# Designing a nanobody against an Actinomycetota carrier domain

The target is a carrier domain-containing protein from Actinomycetota, and the sequence used here may be just one domain of it. The binding site is a largely helical surface together with the loop near the N-terminus.

Target sequence: MSNVLTDHTIKTLLVAVGADPAIETTDFDASFEDLDLDSLARAEFAARVREATGVDVEDRLDPTVTPSAVRRMVLDQLSTVDG

Starting nanobody (VHH): QVQLAESGGGLVQPGGSLRLSCSASGGDPKIFEMGWYRQAPGKQRELVASILLLSDPLTNYADSVKGRFTISRDNVEKRVYLEMNNLKPEDTAVYYCNAGSVLGEYWGQGTQVTVSS

Computed backbone of the complex, before any changes:
Amino acid sequence: MSNVLTDHTIKTLLVAVGADPAIETTDFDASFEDLDLDSLARAEFAARVREATGVDVEDRLDPTVTPSAVRRMVLDQLSTVDG
Amino acid sequence: QVQLAESGGGLVQPGGSLRLSCSASGGDPKIFEMGWYRQAPGKQRELVASILLLSDPLTNYADSVKGRFTISRDNVEKRVYLEMNNLKPEDTAVYYCNAGSVLGEYWGQGTQVTVSS
């Protein structure tokens, strides 16, 4: 399977929207709420994901979603698109 | 299909500098990230630096290279550079260009960097 939104990419995006720079990949299973990322941060995260991948996940990012779940949403969306 | 062309490796003395270059060709319009990994003998491959090719580009560096290495991109082409300054023996490794797209991940062939007096 393709390596879309690798761990370092996810961390870079999380830190860019306000996450602690010390977060680790095990933190990608914590919700946006647990990472103290509010609705503005979630919207900014979604915008950067859309710019990078073409997949818009903003409407699916409630506070309980995790960064790992976002990666799966993107991969699932891309796997259904025939180019 | 994307192909990555690397250049710039070599032998250098401690405190010296090298510049690595990597260009992506083959017409994948959705490459959104490029970067460099390295692998020293007996160690796992590790991220050195990456850059997201977005309108507001974002960079990431391994702690061991912060302040010494700089990743940058060519504004015209899918090309990235790694400026390596104040090189140390522990930077000795094979450096691999990496590119990420929605279609897949791509790797260069690797270029040897050796830092030794």
């Amino acid at each position: 399977m393709s390596n879309v939104l690798t761990d370092h990419t996810i961390k870079t995006l999380l830190v860019a929207v306000g996450a602690d720079p010390a977060i680790e990949t095990t933190d990608f299973d914590a919700s946006f709420e647990d990472l103290d990322l509010d609705s503005l941060a979630r919207a900014e995260f979604a915008a950067r994901v859309r710019e990078a991948t073409g997949v818009d996940v903003e409407d699916r990012l409630d506070p309980t979603v995790t960064p790992s779940a976002v990666r799966r949403m993107v991969l699932d969306q891309l796997s259904t698109v025939d180019g | 299909q994307v192909q990555l062309a690397e250049s710039g490796g070599g032998l250098v003395q401690p405190g010296g500098s090298l510049r690595l270059s990597c260009s992506a060709s083959g017409g994948d319009p959705k490459i959104f990230e490029m970067g460099w990994y390295r692998q020293a003998p007996g160690k796992q491959r590790e991220l050195v630096a990456s850059i997201l090719l977005l309108s507001d580009p974002l960079t990431n560096y391994a702690d061991s290279v912060k302040g010494r290495f700089t990743i940058s991109r060519d504004n015209v082409e899918k090309r990235v550079y790694l400026e390596m300054n104040n090189l140390k023996p522990e930077d000795t490794a094979v450096y691999y260009c990496n590119a990420g797209s929605v279609l897949g991940e791509y790797w260069g062939q690797g270029t040897q960097v050796t830092v030794s007096s």

Every structure and binding change below comes from a computational model that assesses predicted interfaces, and nothing is measured. Residues are numbered sequentially along each chain, without an antibody numbering scheme. Swaps are always in the nanobody, and target residues are identified as such. Each variant is built on, and compared with, the best design so far.

## Variant 1

What happens with S55N and D56P, neighbours in CDR2?

Prediction: The pair is predicted to diminish binding greatly. In the starting design, S55 hydrogen-bonds to target E51, including through backbone, and D56 forms a salt bridge with target R48. The variant has no reliable modelled position on the target. Proline removes the charge and restricts the backbone, while asparagine is longer than serine, so either could upset this turn.

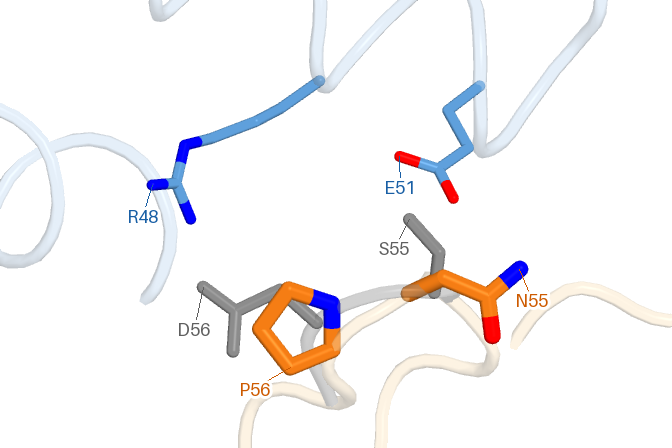
S55N and D56P near target R48 and E51, with old side chains in gray, new ones in orange and target residues in blue. In every panel, a dashed line is a polar contact in that particular model; some don't hold up in repeat predictions, and the text doesn't count them.

## Variant 2

How do L52A and T59A in CDR2 affect binding?

Prediction: This is a far poorer predicted binder. L52 lies against target T9 and L13, whereas T59 only grazes target T12. The model cannot place the variant with confidence. Losing leucine's hydrophobic bulk is the likelier cause, though neither swap is tested alone.

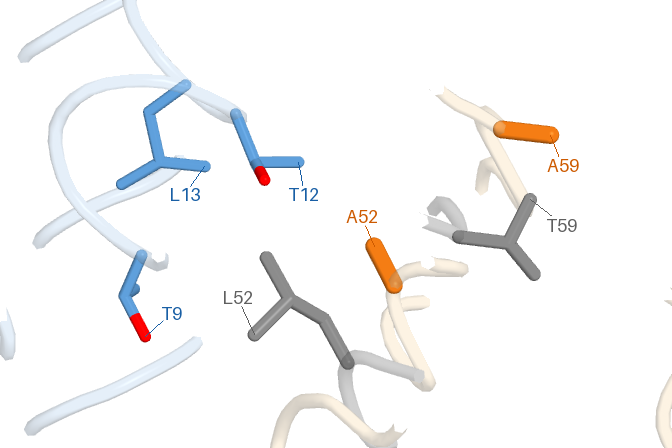
L52A and T59A beside target T9, T12 and L13.

## Variant 3

What follows from V102F and L103T in CDR3?

Prediction: These swaps are predicted to diminish binding sharply. V102 nestles against target T53 and L78, while L103 has no lasting contact. The variant's placement is uncertain, perhaps because a phenyl ring is too large for the space valine fills.

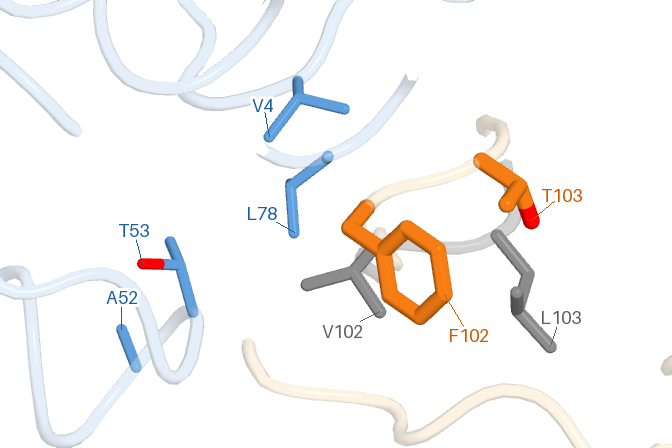
V102F and L103T with target V4, A52, T53 and L78.

## Variant 4

How does S50H in CDR2 fare alongside L103S in CDR3?

Prediction: The pair is predicted to boost binding, and both swaps are carried forward. S50 only brushes target H8, but H50 rests against it and hydrogen-bonds to target T12. Histidine's longer reach and polar ring plausibly outweigh the loss of E33's hydrogen bond to target H8. Position 103 makes no steady contact before or after, although L103S may contribute indirectly.

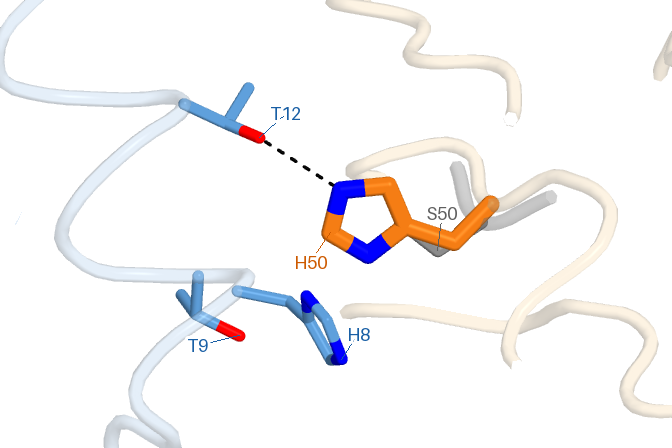
S50H near target H8, T9 and T12.

## Variant 5

What is the effect of F32W in CDR1 with L52Q in CDR2?

Prediction: The result is a much poorer predicted binder. In the best design so far, F32 sits against target A52, and L52 covers target T9, T12 and L13. No dependable arrangement emerges for the variant. Tryptophan may crowd its site, and glutamine puts a polar amide on a patch that seems to prefer hydrocarbon.

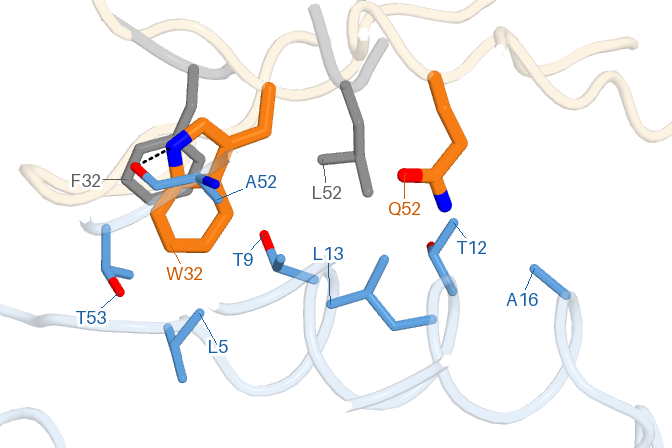
F32W and L52Q among target L5, T9, T12, L13 and A52.

## Variant 6

What do the adjacent CDR1 swaps F32P and E33K do?

Prediction: Together they are predicted to diminish binding severely. They remove the aromatic ring on target A52 and the carboxylate that hydrogen-bonds to target T9, and the modelled complex becomes unreliable. Proline could reshape the loop, and lysine cannot accept a hydrogen bond as glutamate does.

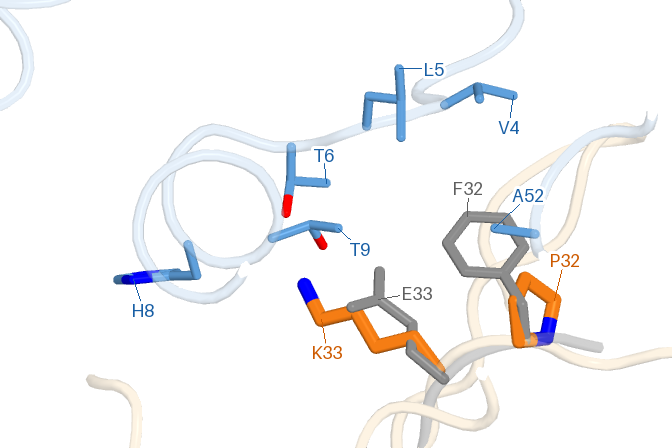
F32P and E33K laid onto the earlier design's pose, near target T6, H8, T9 and A52.

## Variant 7

How does F32W in CDR1 combine with S55V in CDR2?

Prediction: This variant is a far poorer predicted binder. The swaps alter the ring that meets target A52 and the serine that bonds to target E51, leaving no trustworthy pose. Valine lacks serine's hydroxyl, which may matter here, but the bulkier tryptophan could equally be responsible.

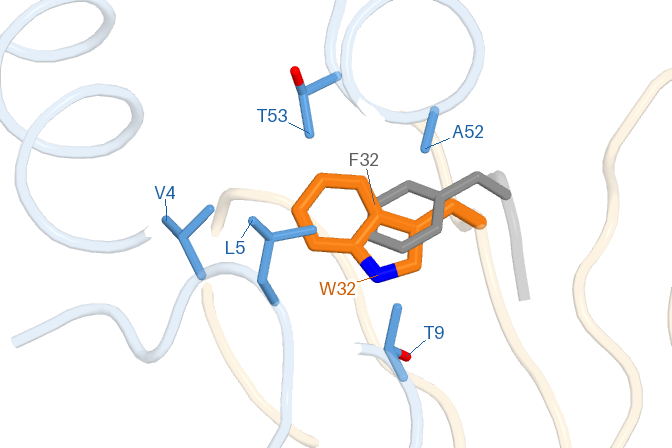
F32W near target V4, L5, T9, A52 and T53.

## Variant 8

What happens when F32W is paired with D56Y in CDR2?

Prediction: Binding is predicted to diminish steeply. F32 contacts target A52, while D56 has no steady partner in the best design so far. The model finds no convincing fit for the variant. Tryptophan at 32 now fares badly with three different companions, which points toward its bulk without isolating it.

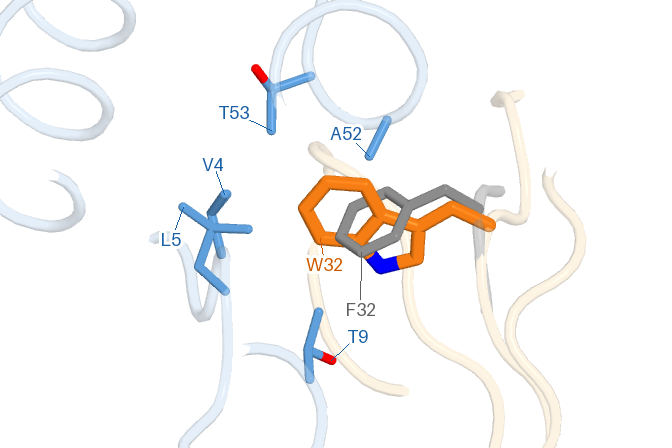
F32W with target V4, L5, T9, A52 and T53.

## Variant 9

How do V102H and E105K in CDR3 change things?

Prediction: They make a much poorer predicted binder. V102 supplies a compact nonpolar contact with target T53 and L78, and E105 lies along target N3 and hydrogen-bonds to it. The variant cannot be positioned reliably. Histidine, like phenylalanine earlier, may be too large at 102, and the charge reversal at 105 may cost the bond to target N3.

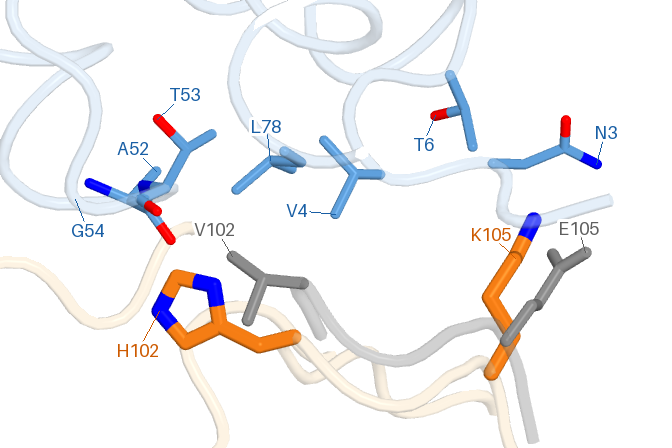
V102H and E105K near target N3, T53 and L78.

## Variant 10

What comes of L54I and L58R in CDR2?

Prediction: The pair is predicted to diminish binding greatly. L54 leans on target R48, E51 and A52, and L58 on target T12 and A16. How the variant would sit is unresolved. Isoleucine branches closer to the backbone and may fit differently, while arginine brings positive charge to a nonpolar contact near target R48.

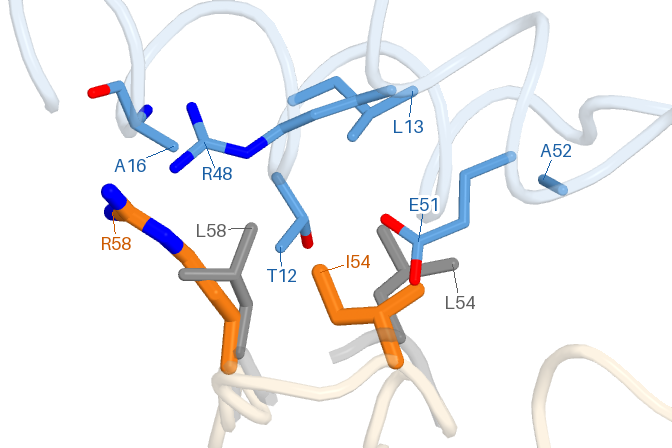
L54I and L58R laid onto the earlier design's pose, by target T12, A16, R48, E51 and A52.

## Variant 11

How does F32K in CDR1 fare with S55N in CDR2?

Prediction: This is a far poorer predicted binder. F32's contact with target A52 and S55's bonding to target E51 give way to an uncertain complex. Flexible, charged lysine is probably a weak substitute for a flat ring. S55N also features in variant 1, so it remains a suspect too.

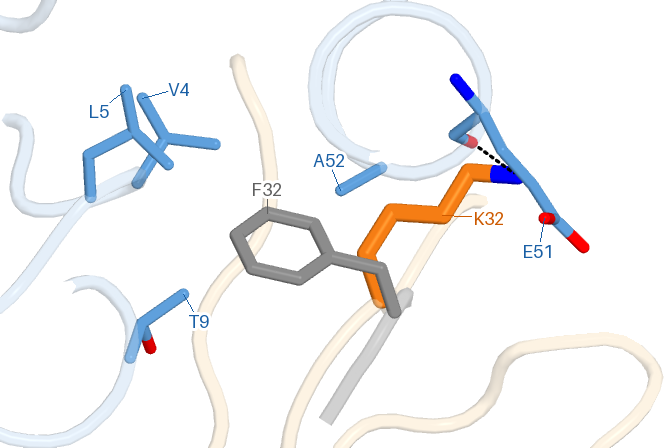
F32K near target V4, L5, T9, E51 and A52.

## Variant 12

What do K30F and F32Y in CDR1 do?

Prediction: The variant is a better predicted binder, and both swaps are kept. Y32 retains the contact with target A52 and adds a hydrogen bond to the backbone of target L5. F30 lightly touches target A52, where K30 has no steady contact. Tyrosine plausibly suits this spot because it preserves the ring while offering a hydroxyl to the N-terminal loop, but the credit belongs to the pair.

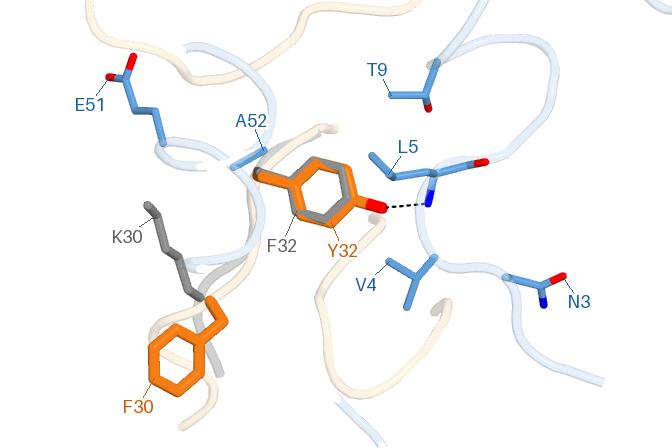
F32Y and K30F near target N3, V4, L5, T9 and A52.

## Variant 13

What is the effect of I31L in CDR1 with G100N in CDR3?

Prediction: These swaps are predicted to boost binding and join the best design so far. N100 reaches target T6, which glycine does not steadily contact, while position 31 has no lasting contact either way. F30 now settles against target A52, and Y32 trades its bond to the backbone of target L5 for bonds to the backbone of target V4 and T6. Either swap might be helping CDR1 to seat more closely.

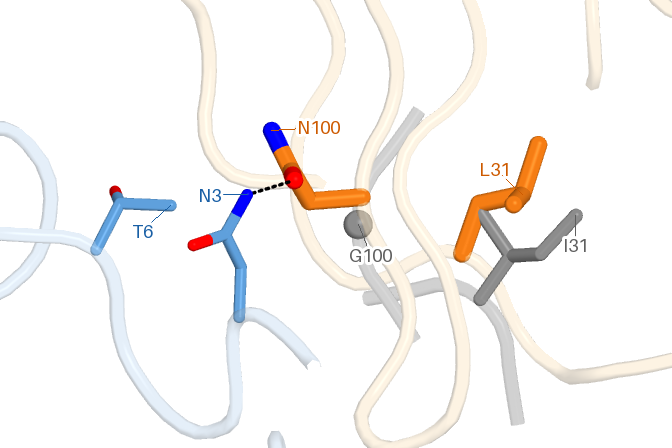
G100N and I31L with target N3 and T6.

## Variant 14

How do L58D in CDR2 and S103H in CDR3 affect binding?

Prediction: The result is a poorer predicted binder. D58 gains a salt bridge with target R48 but gives up leucine's packing against target T12 and A16. Position 103 still has no steady contact. F30 also loses its snug fit on target A52, and Y32 exchanges its bond to the backbone of target V4 for one to target L5. The new charge pair apparently does not repay these losses.

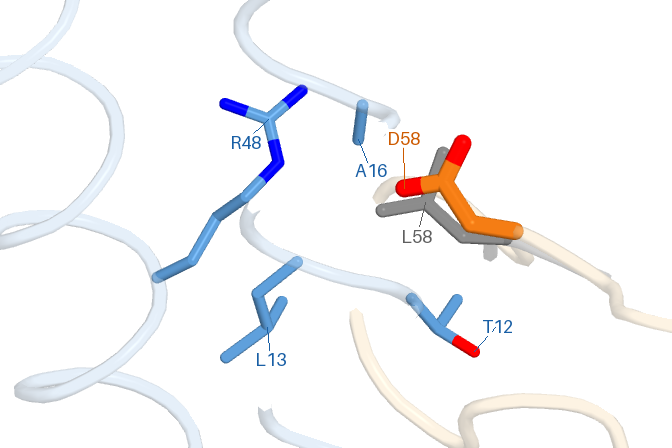
L58D near target T12, L13, A16 and R48.

## Variant 15

What follows from F30M and E33F in CDR1?

Prediction: Binding is predicted to diminish sharply. E33 hydrogen-bonds to target T6 and T9, whereas F33 merely skims target H8 and T9. M30 only brushes target E51 and A52, in place of F30's firmer contact with the latter. Y32's backbone partners shift from target V4 and T6 to target L5, and framework residue Y37 no longer packs against target H8. A ring cannot replace the carboxylate's bonds to threonine, which may loosen this whole region.

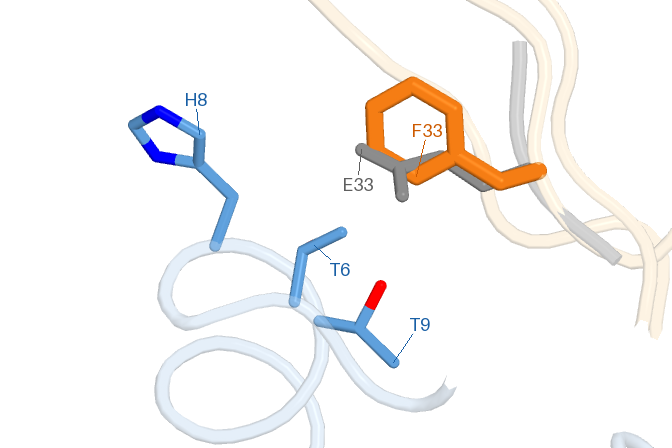
E33F beside target T6, H8 and T9.

## Variant 16

What happens with E33D in CDR1 and L58N in CDR2?

Prediction: This is a much poorer predicted binder. The swaps alter E33's link to target T6 and T9 and L58's cover over target T12 and A16, and the model gives no dependable pose. Aspartate keeps the charge but may be too short. Asparagine, like arginine and aspartate at 58, replaces a hydrophobic side chain with a polar one.

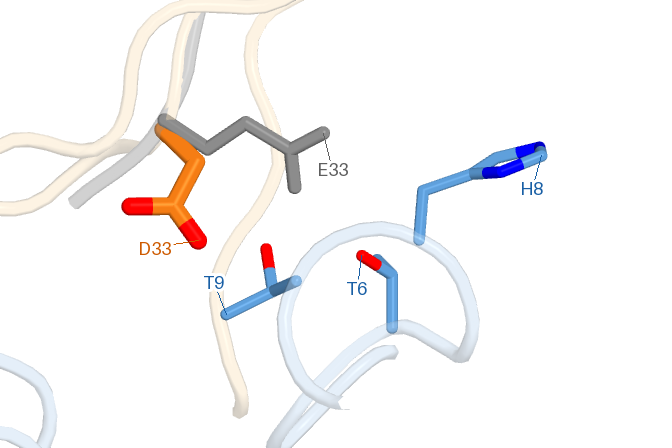
E33D laid onto the earlier design's pose, near target T6, H8 and T9.

## The resulting design

The overall best is variant 13, which carries K30F, I31L, F32Y, S50H, G100N and L103S. It is a far better predicted binder than the starting nanobody, and its interface is modelled with confidence.

Final sequence: QVQLAESGGGLVQPGGSLRLSCSASGGDPFLYEMGWYRQAPGKQRELVAHILLLSDPLTNYADSVKGRFTISRDNVEKRVYLEMNNLKPEDTAVYYCNANSVSGEYWGQGTQVTVSS

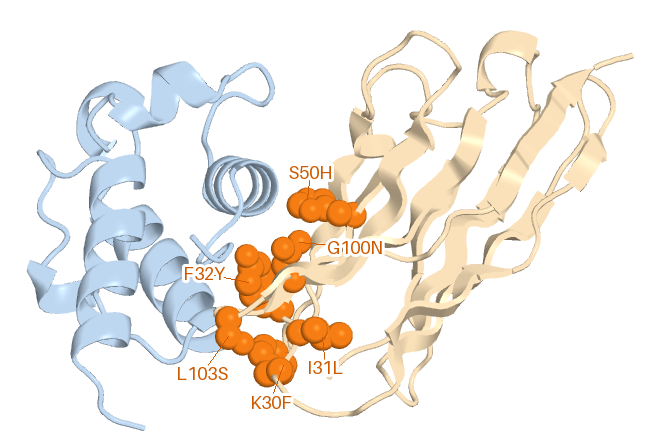
The final complex, with the target in pale blue, the nanobody in pale orange and the side chains that differ from the start as orange spheres.

## What this target wants

Because the swaps come in pairs, preferences at single positions are inferences.

At the target's N-terminal loop, the predictions favor hydrogen-bonding side chains. Y32 bonds to the backbone of target N3, V4 and T6 while packing against target V4, T9 and A52. E33 reaches target T6 and T9, E105 bonds to target N3, and N100 rests on target T6. Nearby, H50 bonds to target T12 and joins framework residues Y37 and L47 around target H8.

On the helices, the predictions favor well-fitted hydrophobic groups: L52 on target T9, T12 and L13, L58 on target T12 and A16, L54 on target R48, E51 and A52, F30 on target A52, and compact V102 on target T53 and L78. Small, polar S55 bonds to target E51, and acidic D56 pairs with target R48 in the final model, though not in every earlier one.

The predictions argue against tryptophan or non-aromatic residues at 32, rings at 102, shrinking L52, making 52 or 58 polar, and replacing E33 or S55. They favor adding hydrogen bonds while keeping the existing packing, since even a new salt bridge can accompany a poorer predicted binder when packing is lost.